# Editing a nanobody against a thioredoxin-like fold protein

The nanobody covers a methionine-rich patch on its target, a thioredoxin-like fold domain-containing protein. The patch consists of a short helix bearing a glutamate, the loop that follows it, and a nearby glycine-rich loop.

Target sequence: MNIKVLGGGCKSCEALLASAKEAVAKKGIDAEIEYITDMEKIMGFGVMSMPALLIDGKVVSAGKVLKAKDVEKLL

Starting nanobody: QLQLVESGGGLVQAGGSMRLSCAASRNISGDLVGWHRQAPGKQRELVAKIHGGRTSSADSVKGRFTISRDNTKNTVYLQMNSLKVEDTAVYYCAALSDYNFQFYWGQGTQVTVSS

The predicted pose of the binder on its target:
């Protein structure tokens, strides 16, 4: 499972990353988590807003800072 | 804080050319600006982007589409040449603001390529 967090290094972006890490740990899933801050890579994903969460290439959340329990529901 | 308005779309014959414009409400010379397109029933895809003096285009349109910018008019252009029926889509201008890392999107302009 591949998880991408798209963000520019802001507090909200880091909070989403932390929620994703916590959710993966709680679920015990073998997942790779990437934090992508490169604006040119981010433009290619075409998300509606930031921060964004992608699971296996699919945008599952945009413009929201999900809590870990919310991320768990998406795993 | 940023408004983007696309224009220049319409009906064009295959093999023809068309230039799209994206007018911004402020200076966007520092922003990453891209053109995306979405055909019916398909996912939106990036076709070209410009950041500073660097430009790039997707493999599907390489050699046919060119992105450019006029900073005196706060406008980004997409020159589309050798148009094909599969280029039919709604074209959206997007900007990714360096200030707050937010995406801004225009409302889109329809491009229809007829055979």
């Amino acid at each position: 499972m591949n998880i991408k967090v798209l963000g520019g290094g802001c507090k909200s972006c880091e909070a989403l990353l932390a929620s994703a890490k916590e959710a993966v740990a709680k679920k015990g899933i073998d997942a790779e988590i990437e934090y992508i801050t490169d604006m040119e890579k981010i433009m290619g994903f075409g998300v509606m807003s930031m921060p964004a969460l992608l699971i296996d290439g699919k945008v599952v959340s945009a413009g929201k800072v999900l809590k870990a329990k919310d991320v768990e529901k998406l795993l | 804080q940023l408004q983007l308005v696309e224009s220049g779309g319409g009906l064009v014959q295959a093999g023809g050319s068309m230039r799209l414009s994206c007018a911004a409400s402020r200076n966007i010379s520092g922003d990453l600006v891209g053109w995306h397109r979405q055909a019916p029933g398909k996912q939106r895809e990036l076709v070209a982007k410009i950041h500073g003096g660097r430009t790039s285009s997707a493999d599907s349109v390489k050699g046919r589409f060119t992105i450019s910018r006029d900073n005196t008019k706060n406008t980004v252009y997409l020159q589309m040449n050798s148009l094909k029926v599969e280029d039919t889509a709604v074209y959206y201008c997007a900007a990714l603001s360096d200030y707050n890392f937010q995406f801004y999107w225009g409302q889109g302009t329809q491009v229809t390529v007829s055979s």

All structures and binding effects here are computed, so experiments could tell a different story.

At the start, binder L32, H36, L46 and L96 lie against the target helix, where M39, I42 and M43 offer nonpolar surface. Binder K49, H51 and R54, in CDR2, make polar contacts with target E40. Binder F101 touches target G8, while binder Q102, F103 and W105 follow the target loop from G46 to M50. Each trial edits the incumbent, the best design so far.

## Trial 1: A94M

With A94M, predicted affinity falls. Binder A94, in CDR3, only grazes target M43, and the methionine variant cannot be placed reliably on the target. There may be too little room for a long side chain. The starting design remains the incumbent.

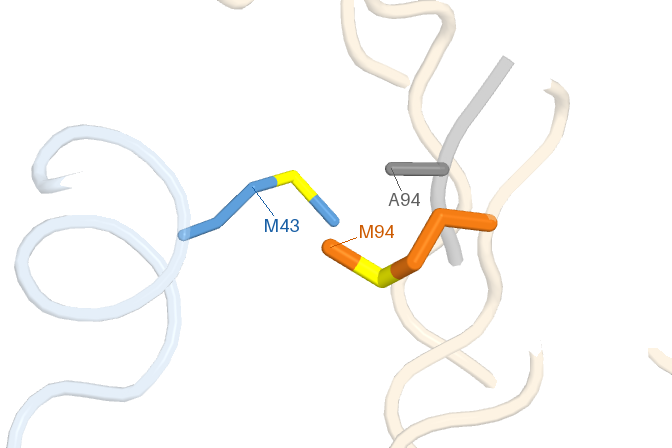
A94M beside target M43, with the old side chain gray, the new one orange and the target's residues blue. The close-ups each come from a single predicted structure, whose polar contacts are dashed; the text counts only contacts that most of the models share.

## Trial 2: L32E

L32E is expected to hurt binding badly and is discarded. Binder L32, in CDR1, rests against target M39, E40 and M43, whereas the variant has no dependable binding mode. A carboxylate probably suits neither the nonpolar methionines nor the like charge of E40.

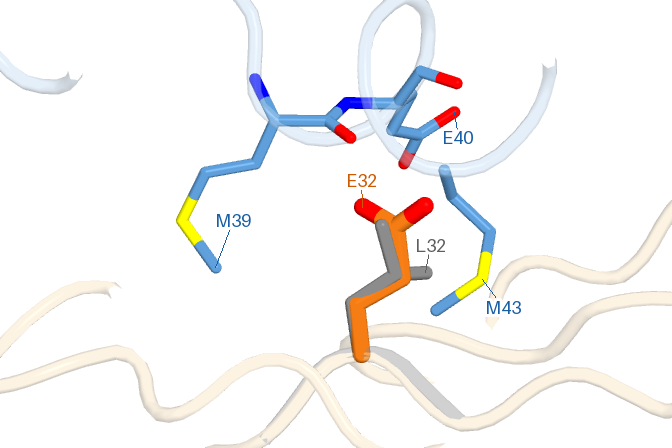
L32E laid onto the earlier design's pose, with target M39, E40 and M43.

## Trial 3: H51R + T55G + S57D + S97D

H51R + T55G + S57D + S97D leaves computed binding about level, so the incumbent stays. Binder H51 hydrogen-bonds to target E40, which R51 hardly reaches. The other new residues make no lasting target contact.

Binder R54 loses its salt bridge to target E40, and binder Q102 its hydrogen bond to target M50, while binder R44 and F103 gain packing on the target loop. These changes may cancel.

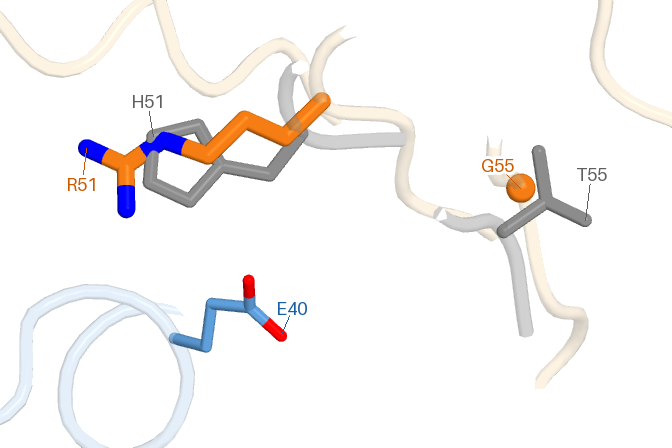
H51R and T55G, shown with target E40.

## Trial 4: L32V

The L32V variant is predicted to bind more tightly and becomes the incumbent. Valine touches target M39, E40 and M43, just as leucine does. Around it, binder K49 and A94 now pack against target M43, and binder H51 against target E40, although K49 gives up its salt bridge. A shorter side chain that is still nonpolar may let its neighbours settle closer to the helix.

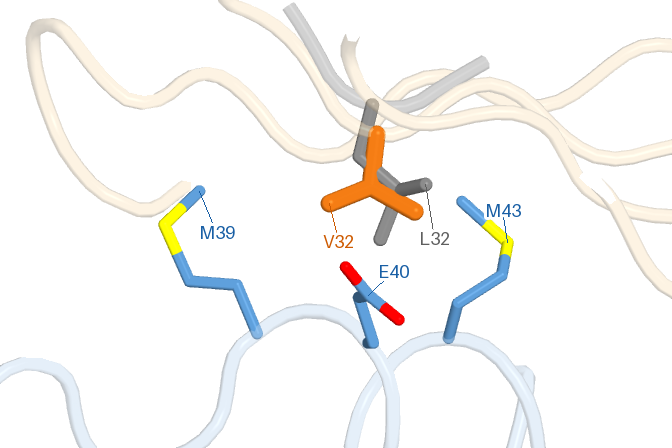
L32V with target M39, E40 and M43.

## Trial 5: V32Y

V32Y makes a far poorer predicted binder, and valine stays. Its fit against target M39, E40 and M43 gives way to an uncertain complex. Tyrosine's ring is probably too bulky for this site.

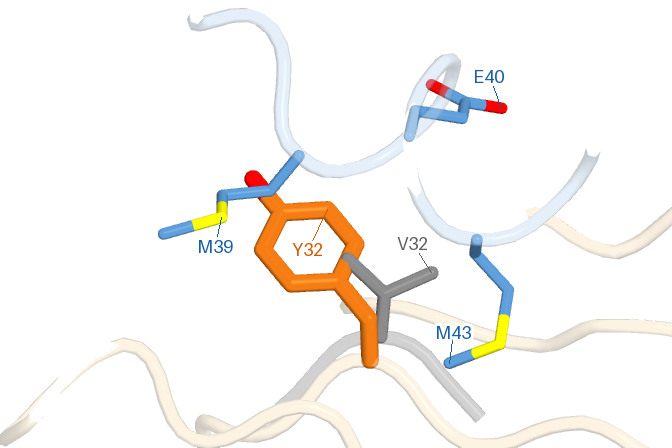
V32Y with target M39, E40 and M43.

## Trial 6: D98K

Predicted affinity is essentially unchanged by D98K, and the incumbent stands. Aspartate and lysine both lean on target M39. Elsewhere, the binder gains some contacts with target M48 and S49 and loses some with M43 and G46. Tolerance of a charge reversal suggests that charge matters little at this CDR3 position.

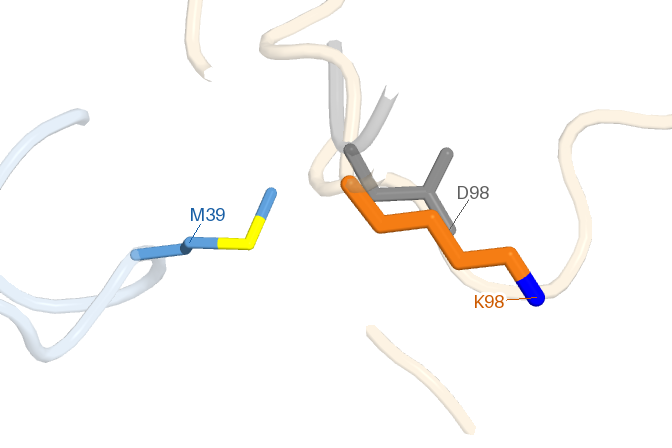
D98K beside target M39.

## Trial 7: V32N + K49H + D98F + Q102L

Computed binding goes down sharply with V32N + K49H + D98F + Q102L, and the set is dropped. In the incumbent, binder V32, K49 and D98 contact the target helix, and binder Q102 hydrogen-bonds to the backbone of target M50. The variant has no trustworthy placement. A polar asparagine among methionines is one plausible cause, but the edits cannot be separated.

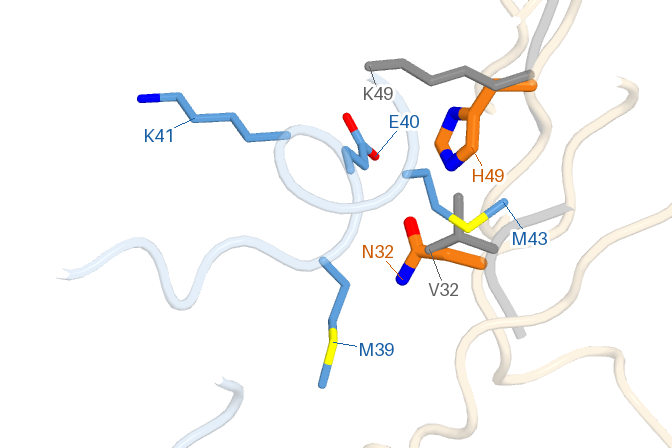
V32N and K49H with target M39, E40, K41 and M43.

## Trial 8: V32M + D98F + F101N + Q102I

The V32M + D98F + F101N + Q102I variant is predicted to bind much more weakly and is set aside. It lengthens binder residue 32, removes the F101 ring from target G8 and M39, and replaces the glutamine beside target M50. With no reliable model of the complex, contacts cannot show which change costs most.

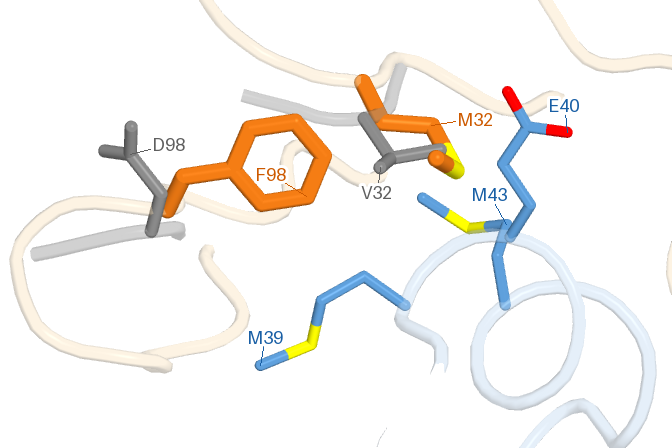
V32M and D98F with target M39, E40 and M43.

## Trial 9: K49L + A95V + S97T + D98K

With K49L + A95V + S97T + D98K, predicted affinity rises, and all four edits enter the incumbent. Binder L49 trades lysine's hydrogen bond to the backbone of target E40 for packing on that residue, and still touches target M43.

Binder V95 and T97 only skim target M43 and M39, respectively, and binder K98 keeps its position's contact with M39. The unedited binder F101 spreads onto target G7, I42 and M50. Broader nonpolar packing may explain the gain, though this trial credits no single edit.

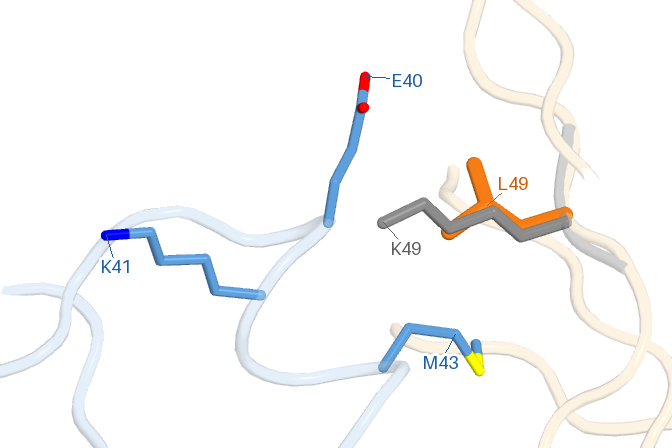
K49L with target E40, K41 and M43.

## Trial 10: L49K

L49K is expected to hurt binding, so leucine is retained. Lysine regains its hydrogen bond to the backbone of target E40, but binder H36 loses its own to target M43, among other shifts.

This reversal isolates binder position 49 and shows that leucine contributes in this background. A nonpolar side chain beside target M43 seems worth more than the hydrogen bond, perhaps because partly burying a charge is costly.

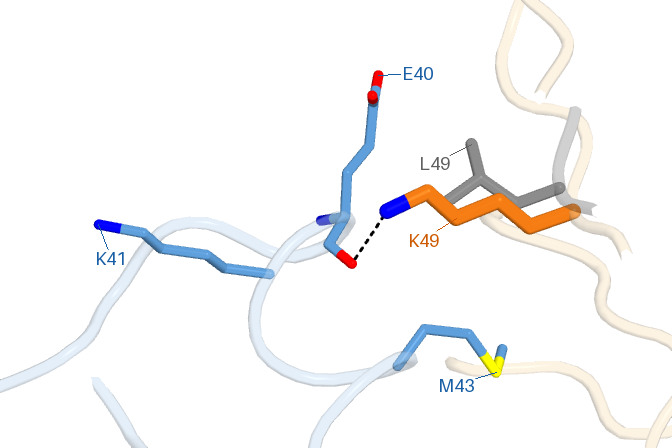
L49K with target E40, K41 and M43.

## Trial 11: V32L + H51R + Y99S + F101Y

V32L + H51R + Y99S + F101Y gives a poorer predicted binder and is not kept. Binder Y101 adds a hydrogen bond to the backbone of target T37, but binder R51 lacks histidine's bond to target E40. Binder L49 loses its packing on target M43, and binder Q102 its bond to target M50.

Binder residue 32 keeps its partners, and residue 99 has no stable contact either way. Undoing L32V may account for part of the decline, and tyrosine's own effect remains unknown.

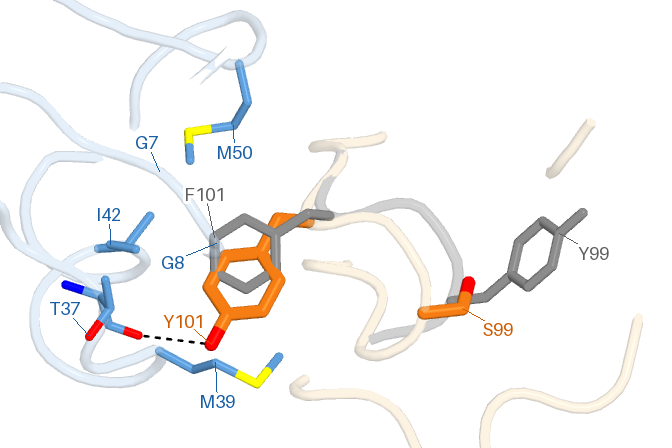
F101Y and Y99S with target G7, G8, T37, M39, I42 and M50.

## Trial 12: H51N

Computed binding holds steady with H51N, and the incumbent keeps histidine. Asparagine reproduces both the hydrogen bond and the packing with target E40, which suggests that a compact polar side chain can do this job without a ring.

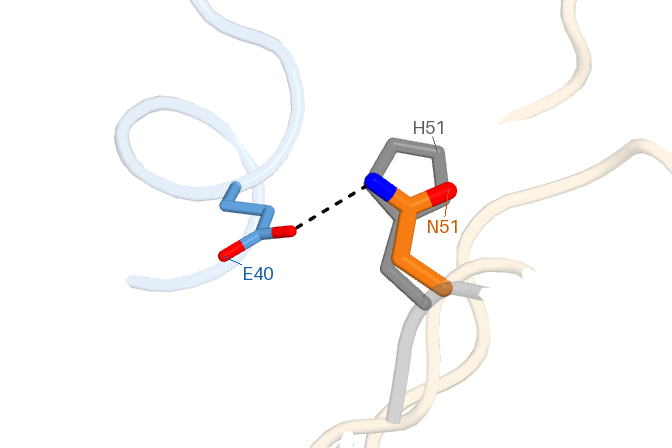
H51N beside target E40.

## Trial 13: G34P

Predicted affinity falls steeply with G34P, so glycine stays. Binder G34 scarcely meets target M43, yet the proline variant finds no convincing position on the target. Proline restricts the backbone and removes an amide hydrogen, so it may distort the strand carrying binder V32 and H36.

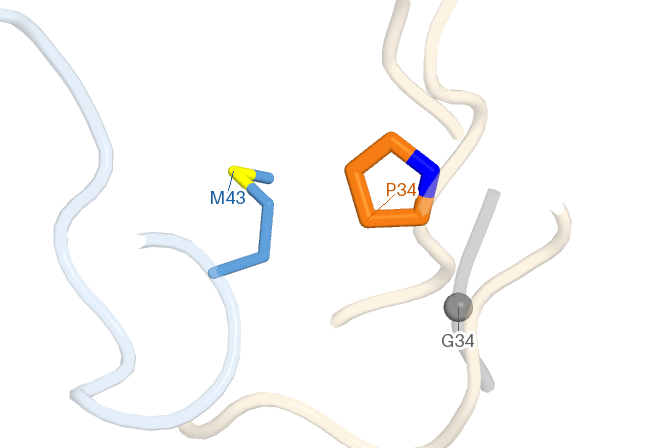
G34P beside target M43.

## Trial 14: V32R + A94Y + Q102I + F103V

V32R + A94Y + Q102I + F103V is expected to hurt binding severely and is rejected. In the incumbent, binder V32 and A94 pack against target M43, while binder Q102 and F103 cover the adjoining target loop. The variant's placement is unresolved. Crowding near M43 would agree with the results of A94M and V32Y, but any of these edits could contribute.

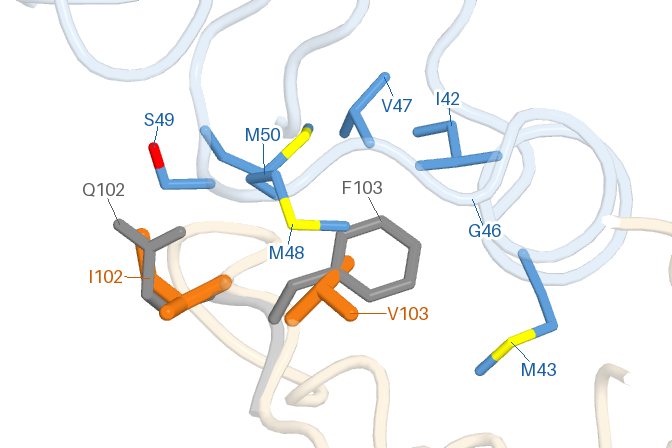
F103V and Q102I laid onto the earlier design's pose, with target I42, M43 and G46 through M50.

## Trial 15: T97E

Computed binding goes down with T97E, and threonine remains. Both residues merely brush target M39, so direct contacts do not explain the result. Binder F101 loses packing on target M50, and binder Q102 on target S49, hinting at an indirect shift in CDR3.

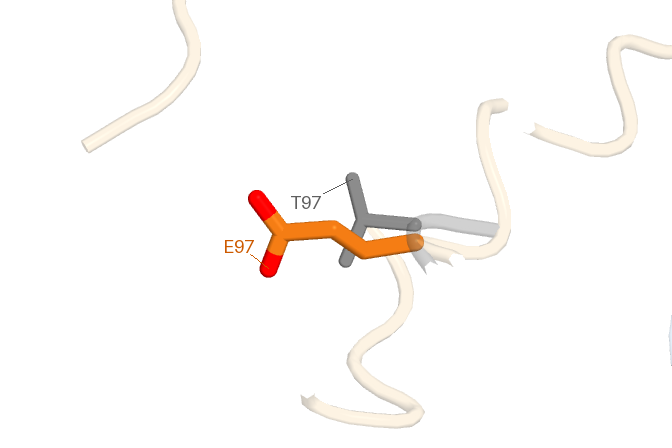
T97E, with no target residue close enough to be drawn.

## Trial 16: F103L

The F103L variant is predicted to bind about as tightly as the incumbent, which stays. Binder F103 spans target I42, M43, G46, V47 and M50, whereas leucine touches only V47 and S49. Binder Q102 also loses its hold on the target loop, but binder W105 gains a hydrogen bond to the backbone of target M48, which may compensate. The aromatic ring appears dispensable.

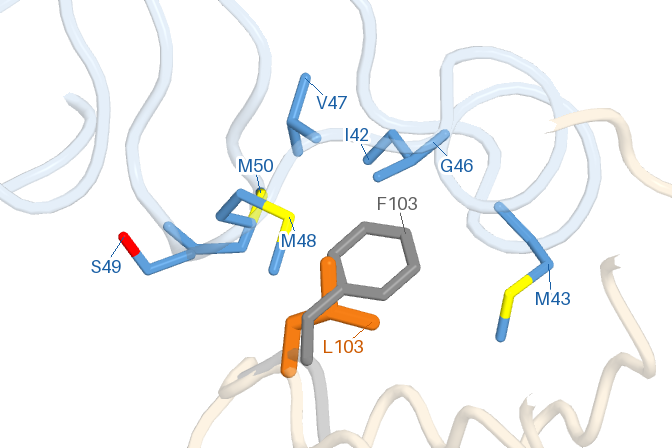
F103L with target I42, M43 and G46 through M50.

## Trial 17: F103M

F103M yields a better predicted binder, which becomes the incumbent. Methionine keeps phenylalanine's contacts with target M43 and V47, gives up I42, G46 and M50, and adds M48. Its flexible, unbranched chain may fit between helix and loop better than a rigid ring or a branched leucine, although the contacts alone do not establish this.

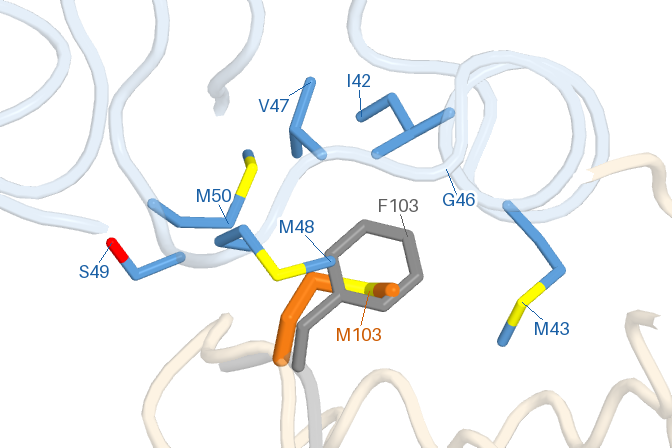
F103M with target I42, M43 and G46 through M50.

## The resulting design

The best design carries L32V + K49L + A95V + S97T + D98K + F103M. It is predicted to bind far more tightly than the start, and its interface is modelled with confidence.

Final nanobody: QLQLVESGGGLVQAGGSMRLSCAASRNISGDVVGWHRQAPGKQRELVALIHGGRTSSADSVKGRFTISRDNTKNTVYLQMNSLKVEDTAVYYCAVLTKYNFQMYWGQGTQVTVSS

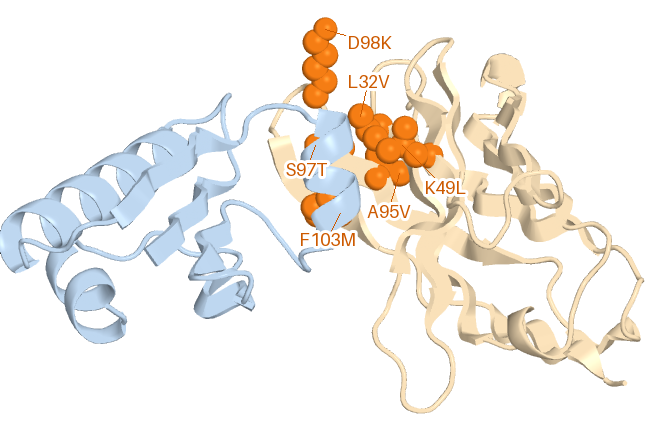
The whole final complex, with the target pale blue, the binder pale orange and side chains that differ from the start as orange spheres.

## What this target wants from a binder

The predictions favor modestly sized nonpolar side chains around target M39 and M43: valine at binder position 32, leucine at 49, alanine at 94 and methionine at 103. Binder H36, L46 and L96 complete the cover of the helix, and binder F101 reaches across to the target's glycine-rich loop.

The favored design also keeps its polar contacts. Target E40 pairs with binder R54 and with a hydrogen-bonding residue at binder position 51, where histidine and asparagine serve about equally. Binder Q102 and W105 bond to the backbone of target M50 and V47, respectively. Binder position 98 accepts either charge.

The predictions disfavor glutamate or tyrosine at binder position 32, proline at 34, lysine at 49, methionine at 94 and glutamate at 97. Above all, they favor close nonpolar packing around target M43, without added bulk or buried charge.